Mutating a Minibinder Against a Streptomyces Beta/Gamma Crystallin Domain

The surface covered by the binder consists of an exposed beta strand and the sheet face beside it, where a methionine lies among small, polar and charged side chains. It belongs to a Streptomyces killer toxin-like beta/gamma crystallin domain-containing protein from Streptomycetaceae, and the sequence shown may be one domain of that protein. All structures and effects on binding described here are computed predictions, not measurements.

Target sequence: MITKRIARASTLALATAALAGTFTVGGAGNAFAASGGGCNGSTQQACVSVNGSTLVADAYTNFANSNCTVDLVLYDRSTGYRWDTMAGCGLGWSHYVGTQVPNPTPGHVYQTQLIVNWGAGNVGVTWSPELTA

Starting binder, 88 residues: MIKVLEKEVEPLENGGIKVTVKISKNSQIQFIFKDGKLDVKELVKFLDGHDFTLRERASSEEEFEELKEELYEVLKEAVEEFLEEEEQ

Modelled complex:
């Protein structure tokens, strides 16, 4: 996972490993969703995928301190419905499991948003790729 | 006006609890308190850390404060009830 991934701009995208976490992600995860999905980000990553017949939102962070909070949001962009998962930040590599939606509505577009709040207006936002169920 | 419509509390496999609430704006919030973080005295600080997102849902500062107070009470009851059960 370490070096090579270079320019694989390839459509194929497997590697990584990602980057992020990457052996789980960075576009390289094993998320062959219905169409689209996967992870986006580096030190904070937002992910959306399908596992079997269940749509899964999750996220990862890798921070040097944990003085923050996480709100991991799953949107059904087709209806505007919203599921939040609110937790404190972990230290170092940390994983957050968000909402799981069994049998997501076919044709709807889902997307995950990861909001990290460090206080005093210091907020970082990452959006996953879109996933069409 | 935002209202808490339903509440559900369940233990987490690795310790701690998940409190799920439905609120009136067609949305659901689940709060994750991992093992060692179940302390009523820390709930205000926890909710303060989510002010950005909670304020986003309110149409006024007054509505934001009311939502936050209602969530605090729901979470306080859930945490207290869970801790009482764990004591034995």
């Amino acid at each position: 996972m370490i070096t090579k991934r270079i320019a694989r701009a390839s459509t194929l995208a497997l590697a990584t490993a990602a980057l992020a976490g990457t052996f789980t992600v960075g576009g390289a995860g094993n998320a062959f969703a219905a169409s689209g999905g996967g992870c986006n980000g580096s030190t904070q990553q937002a992910c959306v995928s399908v596992n079997g017949s269940t749509l899964v939102a999750d996220a990862y962070t890798n921070f040097a301190n944990s003085n923050c909070t996480v709100d991991l949001v799953l949107y059904d962009r087709s209806t505007g419905y919203r599921w939040d998962t609110m937790a404190g930040c972990g230290l170092g590599w940390s994983h957050y499991v968000g909402t799981q939606v069994p049998n997501p509505t076919p044709g709807h577009v889902y997307q995950t948003q990861l909001i990290v709040n460090w206080g005093a207006g210091n907020v970082g936002v990452t959006w996953s790729p879109e996933l069409t169920a | 006006m935002i209202k808490v419509l339903e509440k559900e509390v369940e233990p987490l496999e690795n310790g701690g609890i998940k409190v799920t609430v439905k609120i009136s704006k067609n949305s659901q919030i689940q709060f994750i308190f991992k093992d060692g973080k179940l302390d009523v005295k820390e709930l205000v600080k926890f909710l303060d850390g989510h002010d950005f997102t909670l304020r986003e849902r309110a149409s006024s500062e007054e509505e934001f404060e009311e939502l936050k107070e209602e969530l605090y009470e729901v979470l306080k009851e859930a945490v207290e009830e869970f801790l009482e059960e764990e004591e034995q």

Strand 3 of the binder pairs with the exposed strand through backbone hydrogen bonds from Gln28, Gln30 and Ile32 to target Arg82, Asp84 and Met86. Helix 1 lies across the adjoining face, meeting target Thr69, Asp71 and Met86. Each step mutates the incumbent, the best design so far. Target residues are identified as such, and all others belong to the binder.

1. K7Y/H50F changes Lys7 in strand 1, which has no steady target contact, and His50 in helix 1, which rests on target Thr69 and Met86. Predicted affinity rises, and the variant becomes the incumbent. In a shifted pose, Phe50 keeps both contacts and adds target Asp71 and Ala87. Tyr7 lies against target Ile2 and Lys4 and forms backbone hydrogen bonds with target Thr3 and Arg5. A nonpolar ring probably suits the methionine better than histidine does, but either mutation could supply the gain.

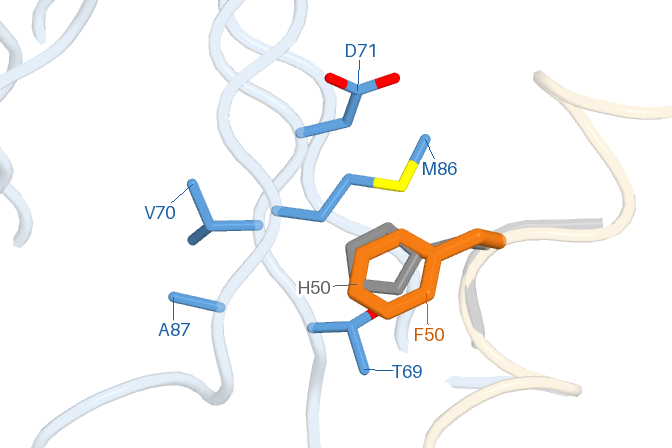
H50F is shown near target Thr69, Asp71, Met86 and Ala87, with the old binder laid onto the new pose, the old side chain gray, the new one orange and target residues blue. Dashes in these pictures mark polar contacts in a single prediction; the text counts only contacts that most of the models share.

2. E10P/L54I replaces Glu10 in strand 1, which grazes target Ala7, and Leu54 in helix 1, which grazes target Met86. The pair is predicted to be neutral and is not kept. Neither new residue makes a steady contact. The pose shifts, adding backbone pairing with target Arg82 but breaking the salt bridge from Arg57 to target Asp84, changes that may offset each other.

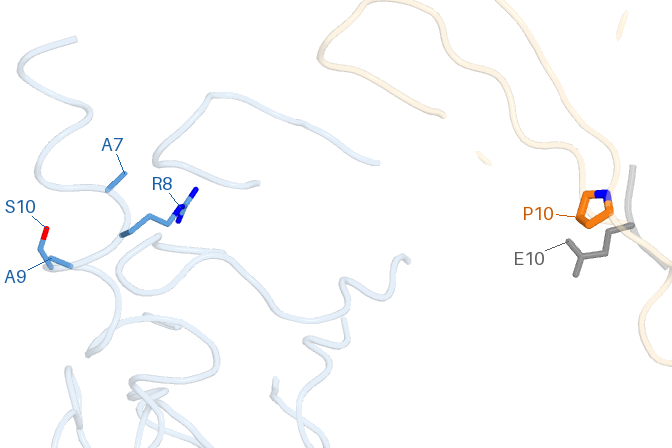
E10P is shown with target Ala7, Arg8, Ala9 and Ser10.

3. F31W/F46I/L54Q alters Phe31 in strand 3, which sits against target Met86, Phe46 in helix 1, which meets target Ala87, and the lightly engaged Leu54. Predicted affinity falls sharply, so the incumbent stands. Trp31 still contacts target Met86, Ile46 only brushes it, and Gln54 hydrogen bonds to target Asp84. The pose moves, however, and Phe50 loses target Thr69 and Ala87. Together the mutations probably disturb the nonpolar cluster around the methionine.

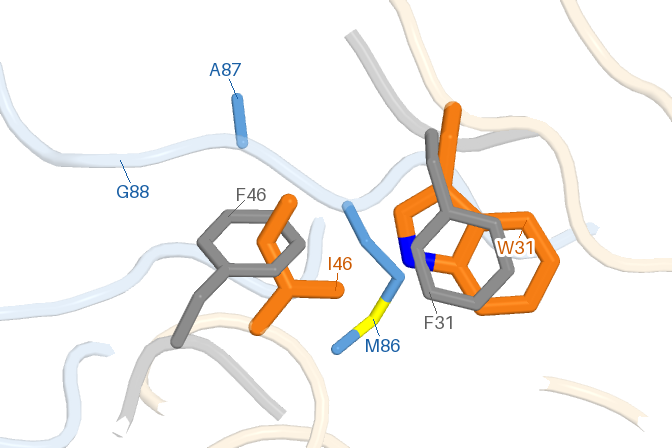
F46I and F31W appear beside target Met86, Ala87 and Gly88.

4. T53S/R57Y acts on helix 1. Thr53 hydrogen bonds to target Asp71 and touches target Met86, while Arg57 forms a salt bridge with target Asp84 but lies close to the like-charged target Arg82. The variant is predicted to bind more tightly and becomes the incumbent. Ser53 preserves the hydrogen bond, Tyr57 lies against both charged residues and hydrogen bonds to target Asp84, and Leu54 settles onto target Met86. Relief of charge repulsion is a plausible reason, although the serine's share cannot be separated.

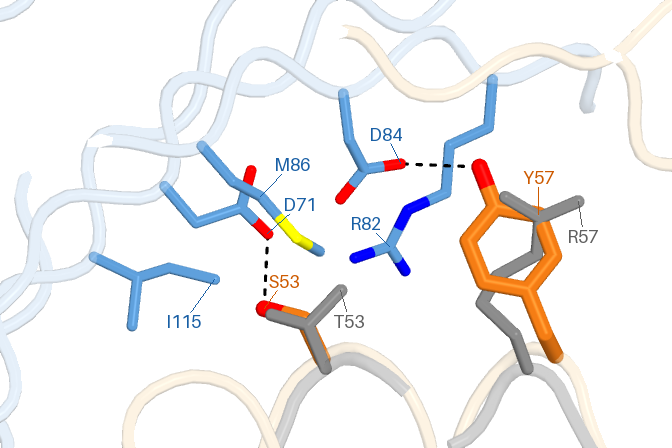
T53S and R57Y are drawn with target Asp71, Arg82, Asp84 and Met86.

5. E10D/P11M changes strand 1, where Glu10 now contacts target Leu12 and Pro11 skims target Ala9 and Ser10. Predicted affinity is essentially unchanged, and the incumbent stays. Asp10 and Met11 only graze target Ala7 and Ala9, respectively, which suggests that these peripheral contacts contribute little.

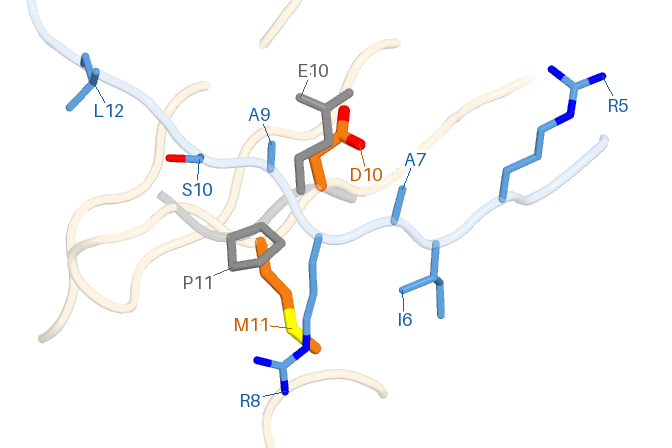
P11M and E10D are shown along target Arg5 through Ser10 and Leu12.

6. E6R/H50F's ring is revisited in E6R/F50I: Glu6 in strand 1 has no steady partner, while Phe50 covers target Thr69, Met86 and Ala87. The pair is expected to reduce affinity greatly and is discarded. Arg6 finds no partner either. Ile50 misses target Ala87, Gly49 loses its backbone hydrogen bond to target Thr69, and Glu8 and Val9 release target Arg5. A beta-branched side chain probably fits this helical site less well than a broad, flat ring.

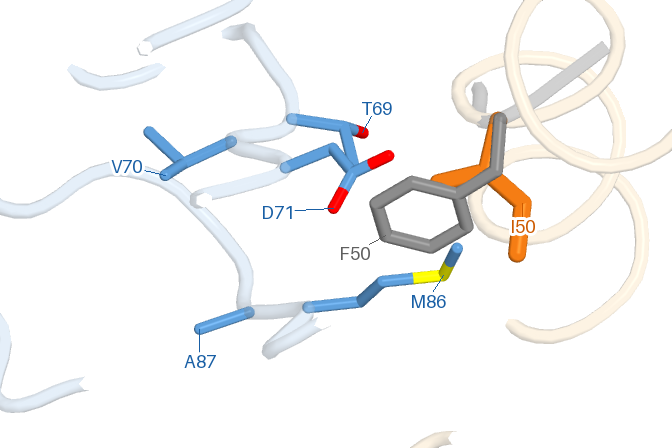
F50I appears with target Thr69, Asp71, Met86 and Ala87.

7. E6T/F50L again replaces the unengaged Glu6 and the ring that covers target Thr69, Met86 and Ala87. Predicted affinity falls, and the incumbent is retained. Thr6 brushes target Thr3, while Leu50 keeps target Thr69 and Met86 but not Ala87. Leucine suits a helix better than isoleucine, which may explain the smaller penalty, yet it seems to lack the ring's reach.

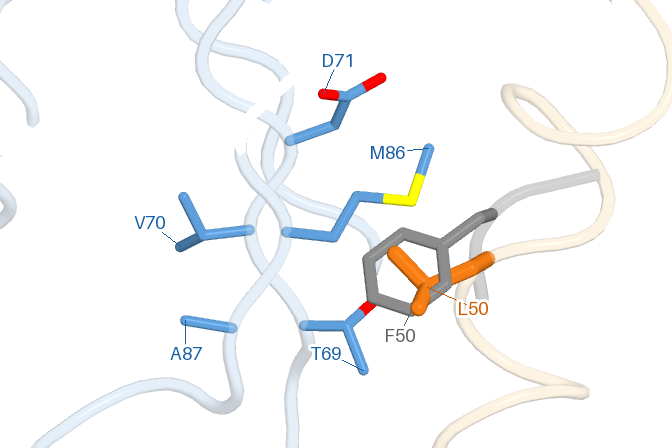
F50L is drawn beside target Thr69, Asp71, Met86 and Ala87.

8. E8D/V9A/Y57N shortens three side chains. In strand 1, Glu8 leans on target Arg5 and Val9 pairs with its backbone, while in the helix Tyr57 spans target Arg82 and Asp84. The variant is predicted to bind more weakly and is dropped. The pose shifts, Asp8 and Ala9 have no steady contacts, and Asn57 scarcely reaches the tyrosine's partners. Asparagine is probably too short to supply the ring's packing and hydrogen bond, though the strand mutations may also contribute.

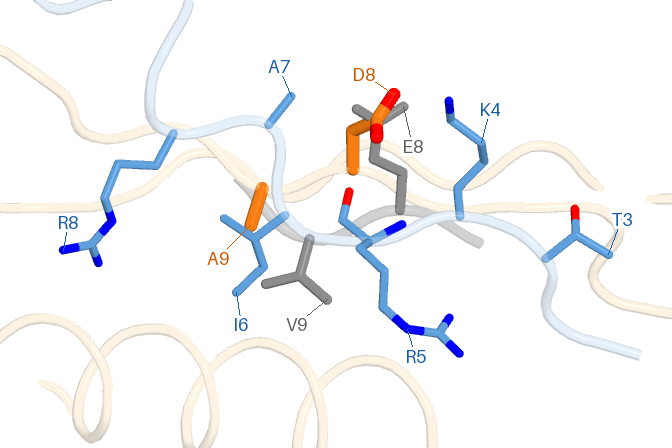
E8D and V9A are shown along target Thr3 through Arg8.

9. Q28R/D48E changes Gln28, which rests on target Trp83 and pairs with the backbone of target Asp84, and Asp48 in helix 1, which grazes target Asn117. The predicted effect is neutral, and neither mutation is carried forward. Arg28 and Glu48 reproduce the old contacts. Position 28 probably tolerates the exchange because its hydrogen bonding uses the backbone and either long side chain can lie against the tryptophan.

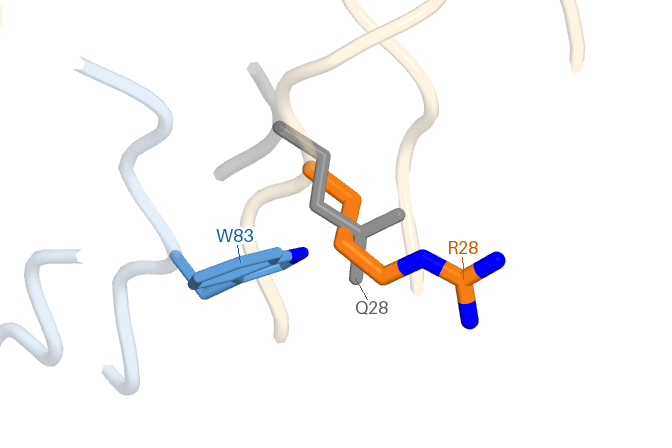
Q28R is shown next to target Trp83.

10. L5F/L12M replaces two leucines in strand 1, of which Leu5 just reaches target Met1 and Leu12 has no steady contact. Predicted affinity holds level, leaving the incumbent in place. Neither new side chain engages the target. The shifted pose gives up the contacts of Glu8 and Val9 with target Arg5, which may be dispensable or may be offset by new backbone pairing between Asn26 and target Arg82.

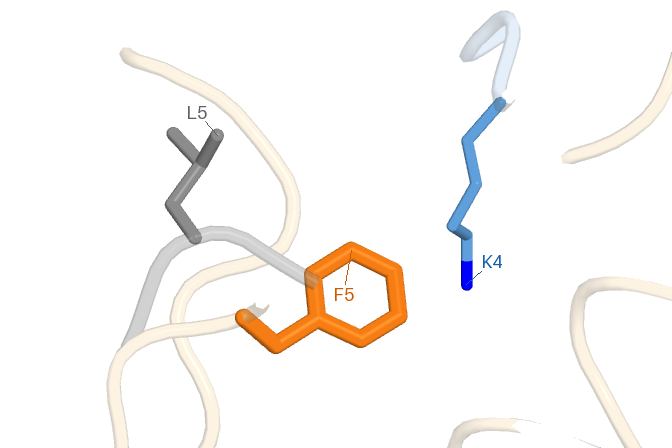
L5F appears near target Lys4, with the old binder laid onto the new pose.

11. E10Q/F50L alters Glu10, which touches target Leu12, and Phe50, which lies over target Thr69, Met86 and Ala87. The combination is predicted to be deleterious and is not kept. Gln10 has no steady contact, Leu50 again misses target Ala87, and Ile32 loses that alanine too. Leucine has now accompanied a predicted loss alongside two different mutations, which points to removal of the ring as the shared cause.

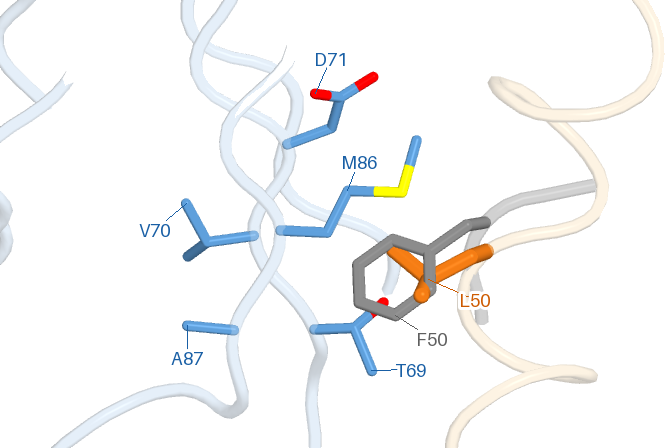
F50L is shown among target Thr69, Val70, Asp71, Met86 and Ala87.

12. Y7L/F46Y/Y57W exchanges three aromatic residues. Tyr7 contacts target Ile2 and the backbone of target Thr3, Phe46 meets target Ala87, and Tyr57 engages target Arg82 and Asp84. These mutations are expected to reduce affinity, so the incumbent remains. Trp57 keeps the tyrosine's contacts, including a hydrogen bond, but in the shifted pose Leu7 loses its backbone pairing and Tyr46 only skims target Met86 and Ala87. The cost may therefore lie at position 7 or 46, although the bulk of tryptophan cannot be excluded.

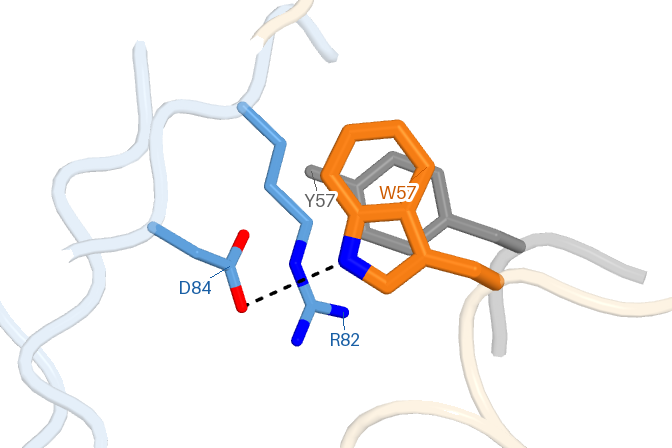
Y57W is drawn with target Arg82 and Asp84.

13. Y7P/N26Y replaces Tyr7, which adjoins target Ile2 and Thr3, and the loop residue Asn26, which touches and hydrogen bonds to target Tyr81. Predicted affinity falls steeply, and the variant is rejected. It cannot be placed reliably on the target, so no contacts are available to explain the result. Proline lacks the amide hydrogen used in strand pairing, and tyrosine might crowd the loop, so either could be responsible.

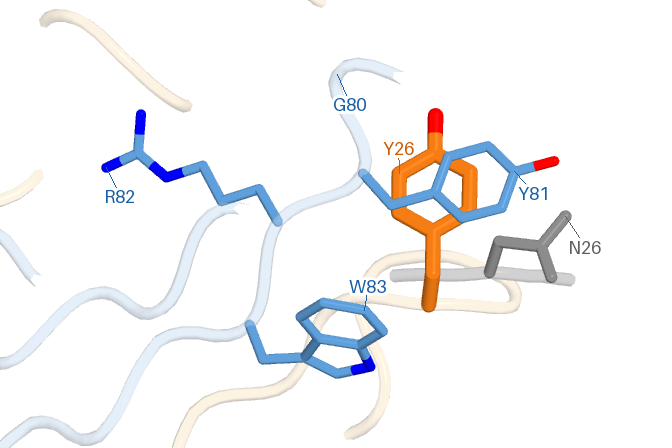
N26Y appears with target Gly80 through Trp83, with the variant laid onto the earlier design's pose.

14. L54K/E85D changes Leu54, which sits on target Met86, and Glu85 in helix 2, which grazes target Ile6. This variant is predicted to bind more weakly and is set aside. Neither new residue holds a contact. Ile29 also loses target Met86, and the Gly49 backbone releases target Thr69 and Asn117. A charge at the rim of the nonpolar cluster probably unsettles the seating of helix 1.

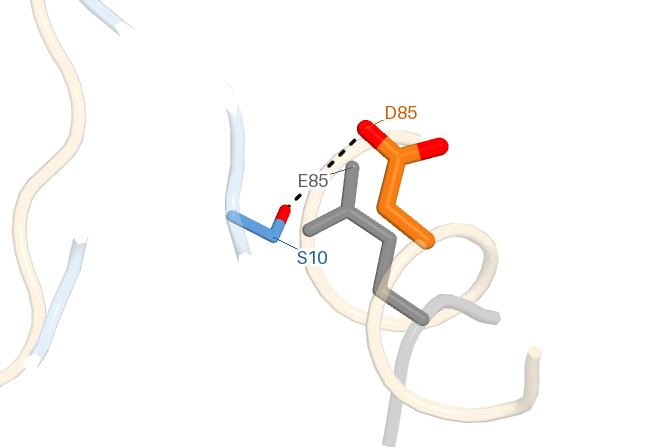
E85D is shown near target Ser10, with the old binder laid onto the new pose.

15. E8K/E13G removes two acidic side chains, Glu8 against target Arg5 and the loop residue Glu13, which brushes target Ala13. The pair is predicted to be neutral, and the incumbent stays. In a shifted pose, Lys8 grazes target Ala7, Gly13 has no steady contact, and Val9 no longer pairs with target Arg5. Tolerance of a charge reversal suggests that this region matters little, and makes Y57N a likelier cause of the loss in step 8.

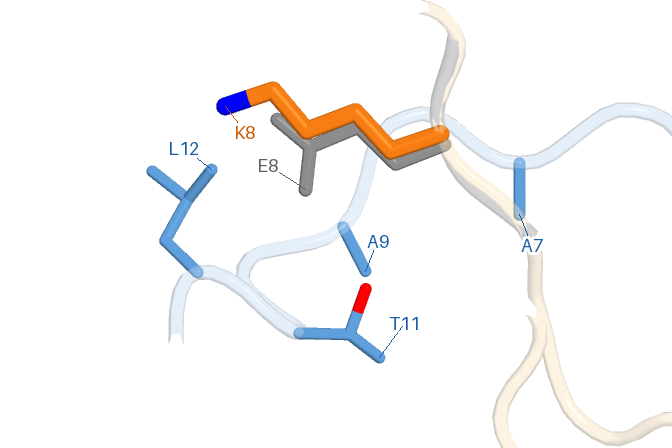
E8K is drawn with target Ala7, Ala9, Thr11 and Leu12, with the old binder laid onto the new pose.

16. E13D/F50E alters Glu13, at the fringe of target Ala13, and Phe50, on target Thr69, Met86 and Ala87. The mutations are predicted to be strongly deleterious and are discarded. Glu50 leaves that patch for target Gly121 as the pose shifts. Gly49 loses its hydrogen bonds, Ile29 loses target Met86, and Asp51 approaches the like-charged target Asp71. Burying a carboxylate beside a methionine and an aspartate is probably too costly.

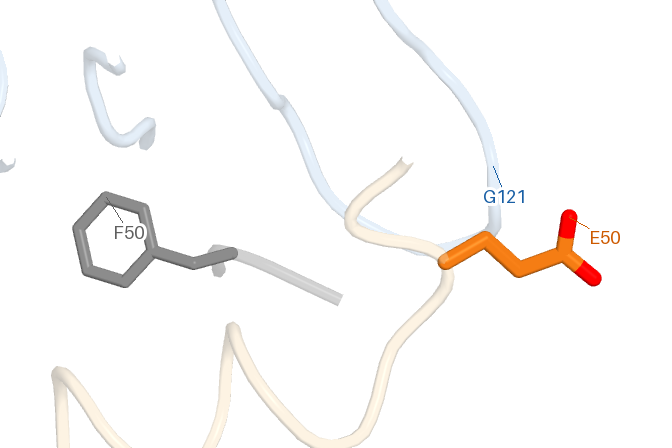
F50E appears beside target Gly121, with the old binder laid onto the new pose.

17. S27G/F33L/Y72F changes Ser27 in strand 3, which grazes target Arg82, along with Phe33 in the same strand and Tyr72 in helix 2, neither of which has a steady target contact. The set is expected to enhance affinity, and the variant becomes the incumbent. Gly27 only brushes target Tyr81 and Arg82, and Leu33 and Phe72 remain unengaged. In the shifted pose, however, Asn26 gains hydrogen bonds to the backbone of target Thr79 and Arg82. Glycine may free its neighbor to make these bonds, but the other mutations could act through the binder's own fold.

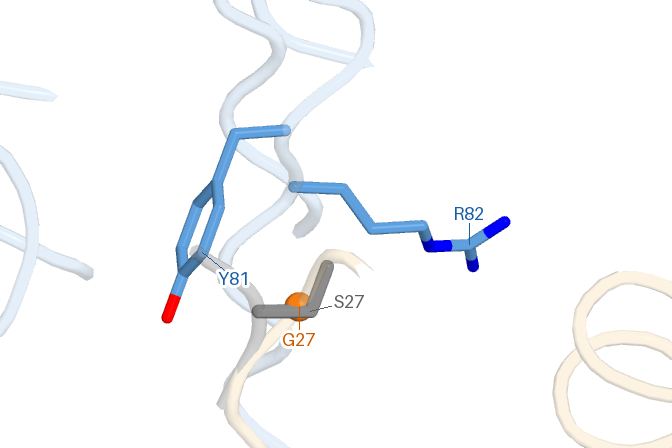
S27G is shown with target Tyr81 and Arg82, with the old binder laid onto the new pose.

18. E6R/E8K reverses two charges in strand 1, where Glu6 now skims target Ile6 and Arg8, and Glu8 forms a salt bridge with target Lys4. Predicted affinity stays about the same, and the incumbent is kept. The pose shifts and neither new residue holds a contact, so the salt bridge appears to be worth little. The tolerance of Arg6 also points to F50I as the main liability in step 6.

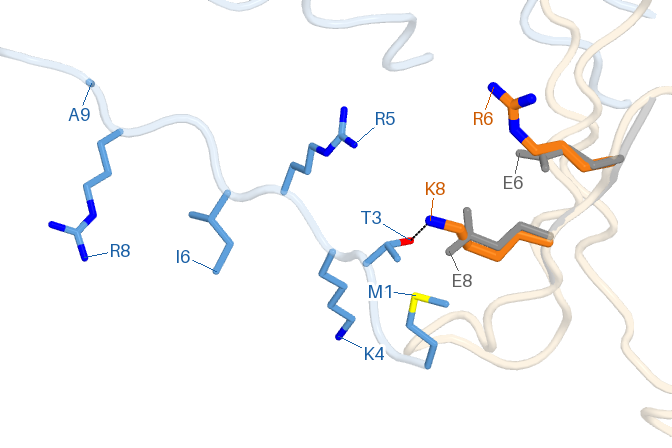
E8K and E6R are drawn near target Lys4, Arg5, Ile6 and Arg8.

The best design overall comes from step 17. It carries K7Y/S27G/F33L/H50F/T53S/R57Y/Y72F, has a confidently modelled interface, and is predicted to bind far more tightly than the starting design.

Final binder: MIKVLEYEVEPLENGGIKVTVKISKNGQIQFILKDGKLDVKELVKFLDGFDFSLREYASSEEEFEELKEELFEVLKEAVEEFLEEEEQ

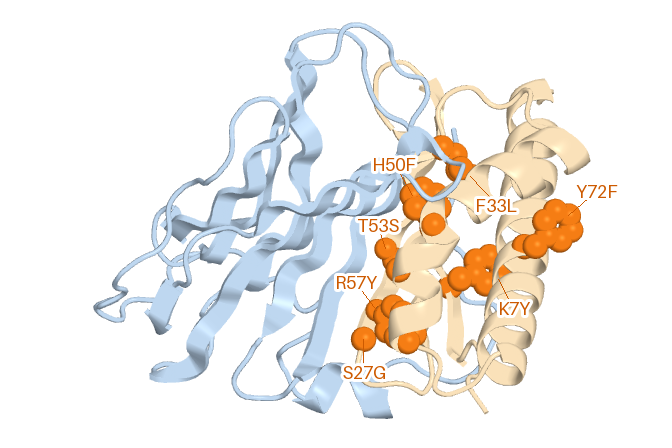
The whole final complex is shown with the target pale blue, the binder pale orange and the side chains that differ from the start as orange spheres.

The predictions favor a binder that pairs with the target's exposed strand and surrounds target Met86 and Ala87 with nonpolar side chains. Positions 26, 28, 30 and 32 supply the backbone pairing, while Ile29, Phe31, Ile32, Phe46, Phe50 and Leu54 form the cluster. The clearest preference is for phenylalanine at position 50. Around this center, the favored design has a small hydroxyl side chain at 53 for target Asp71, an uncharged, hydrogen-bonding ring at 57 for target Arg82 and Asp84, glycine at 27 and tyrosine at 7, although each arrived with other mutations. Gly49, Phe52 and Glu56 also contact the target but are untested.

The predictions disfavor aliphatic or acidic replacements at 50, and combinations that put a polar or charged residue at 54, a short side chain at 57, or proline at 7 with a bulky residue at 26. Changing the charges of strand 1 along the target's N-terminal segment brings no predicted gain.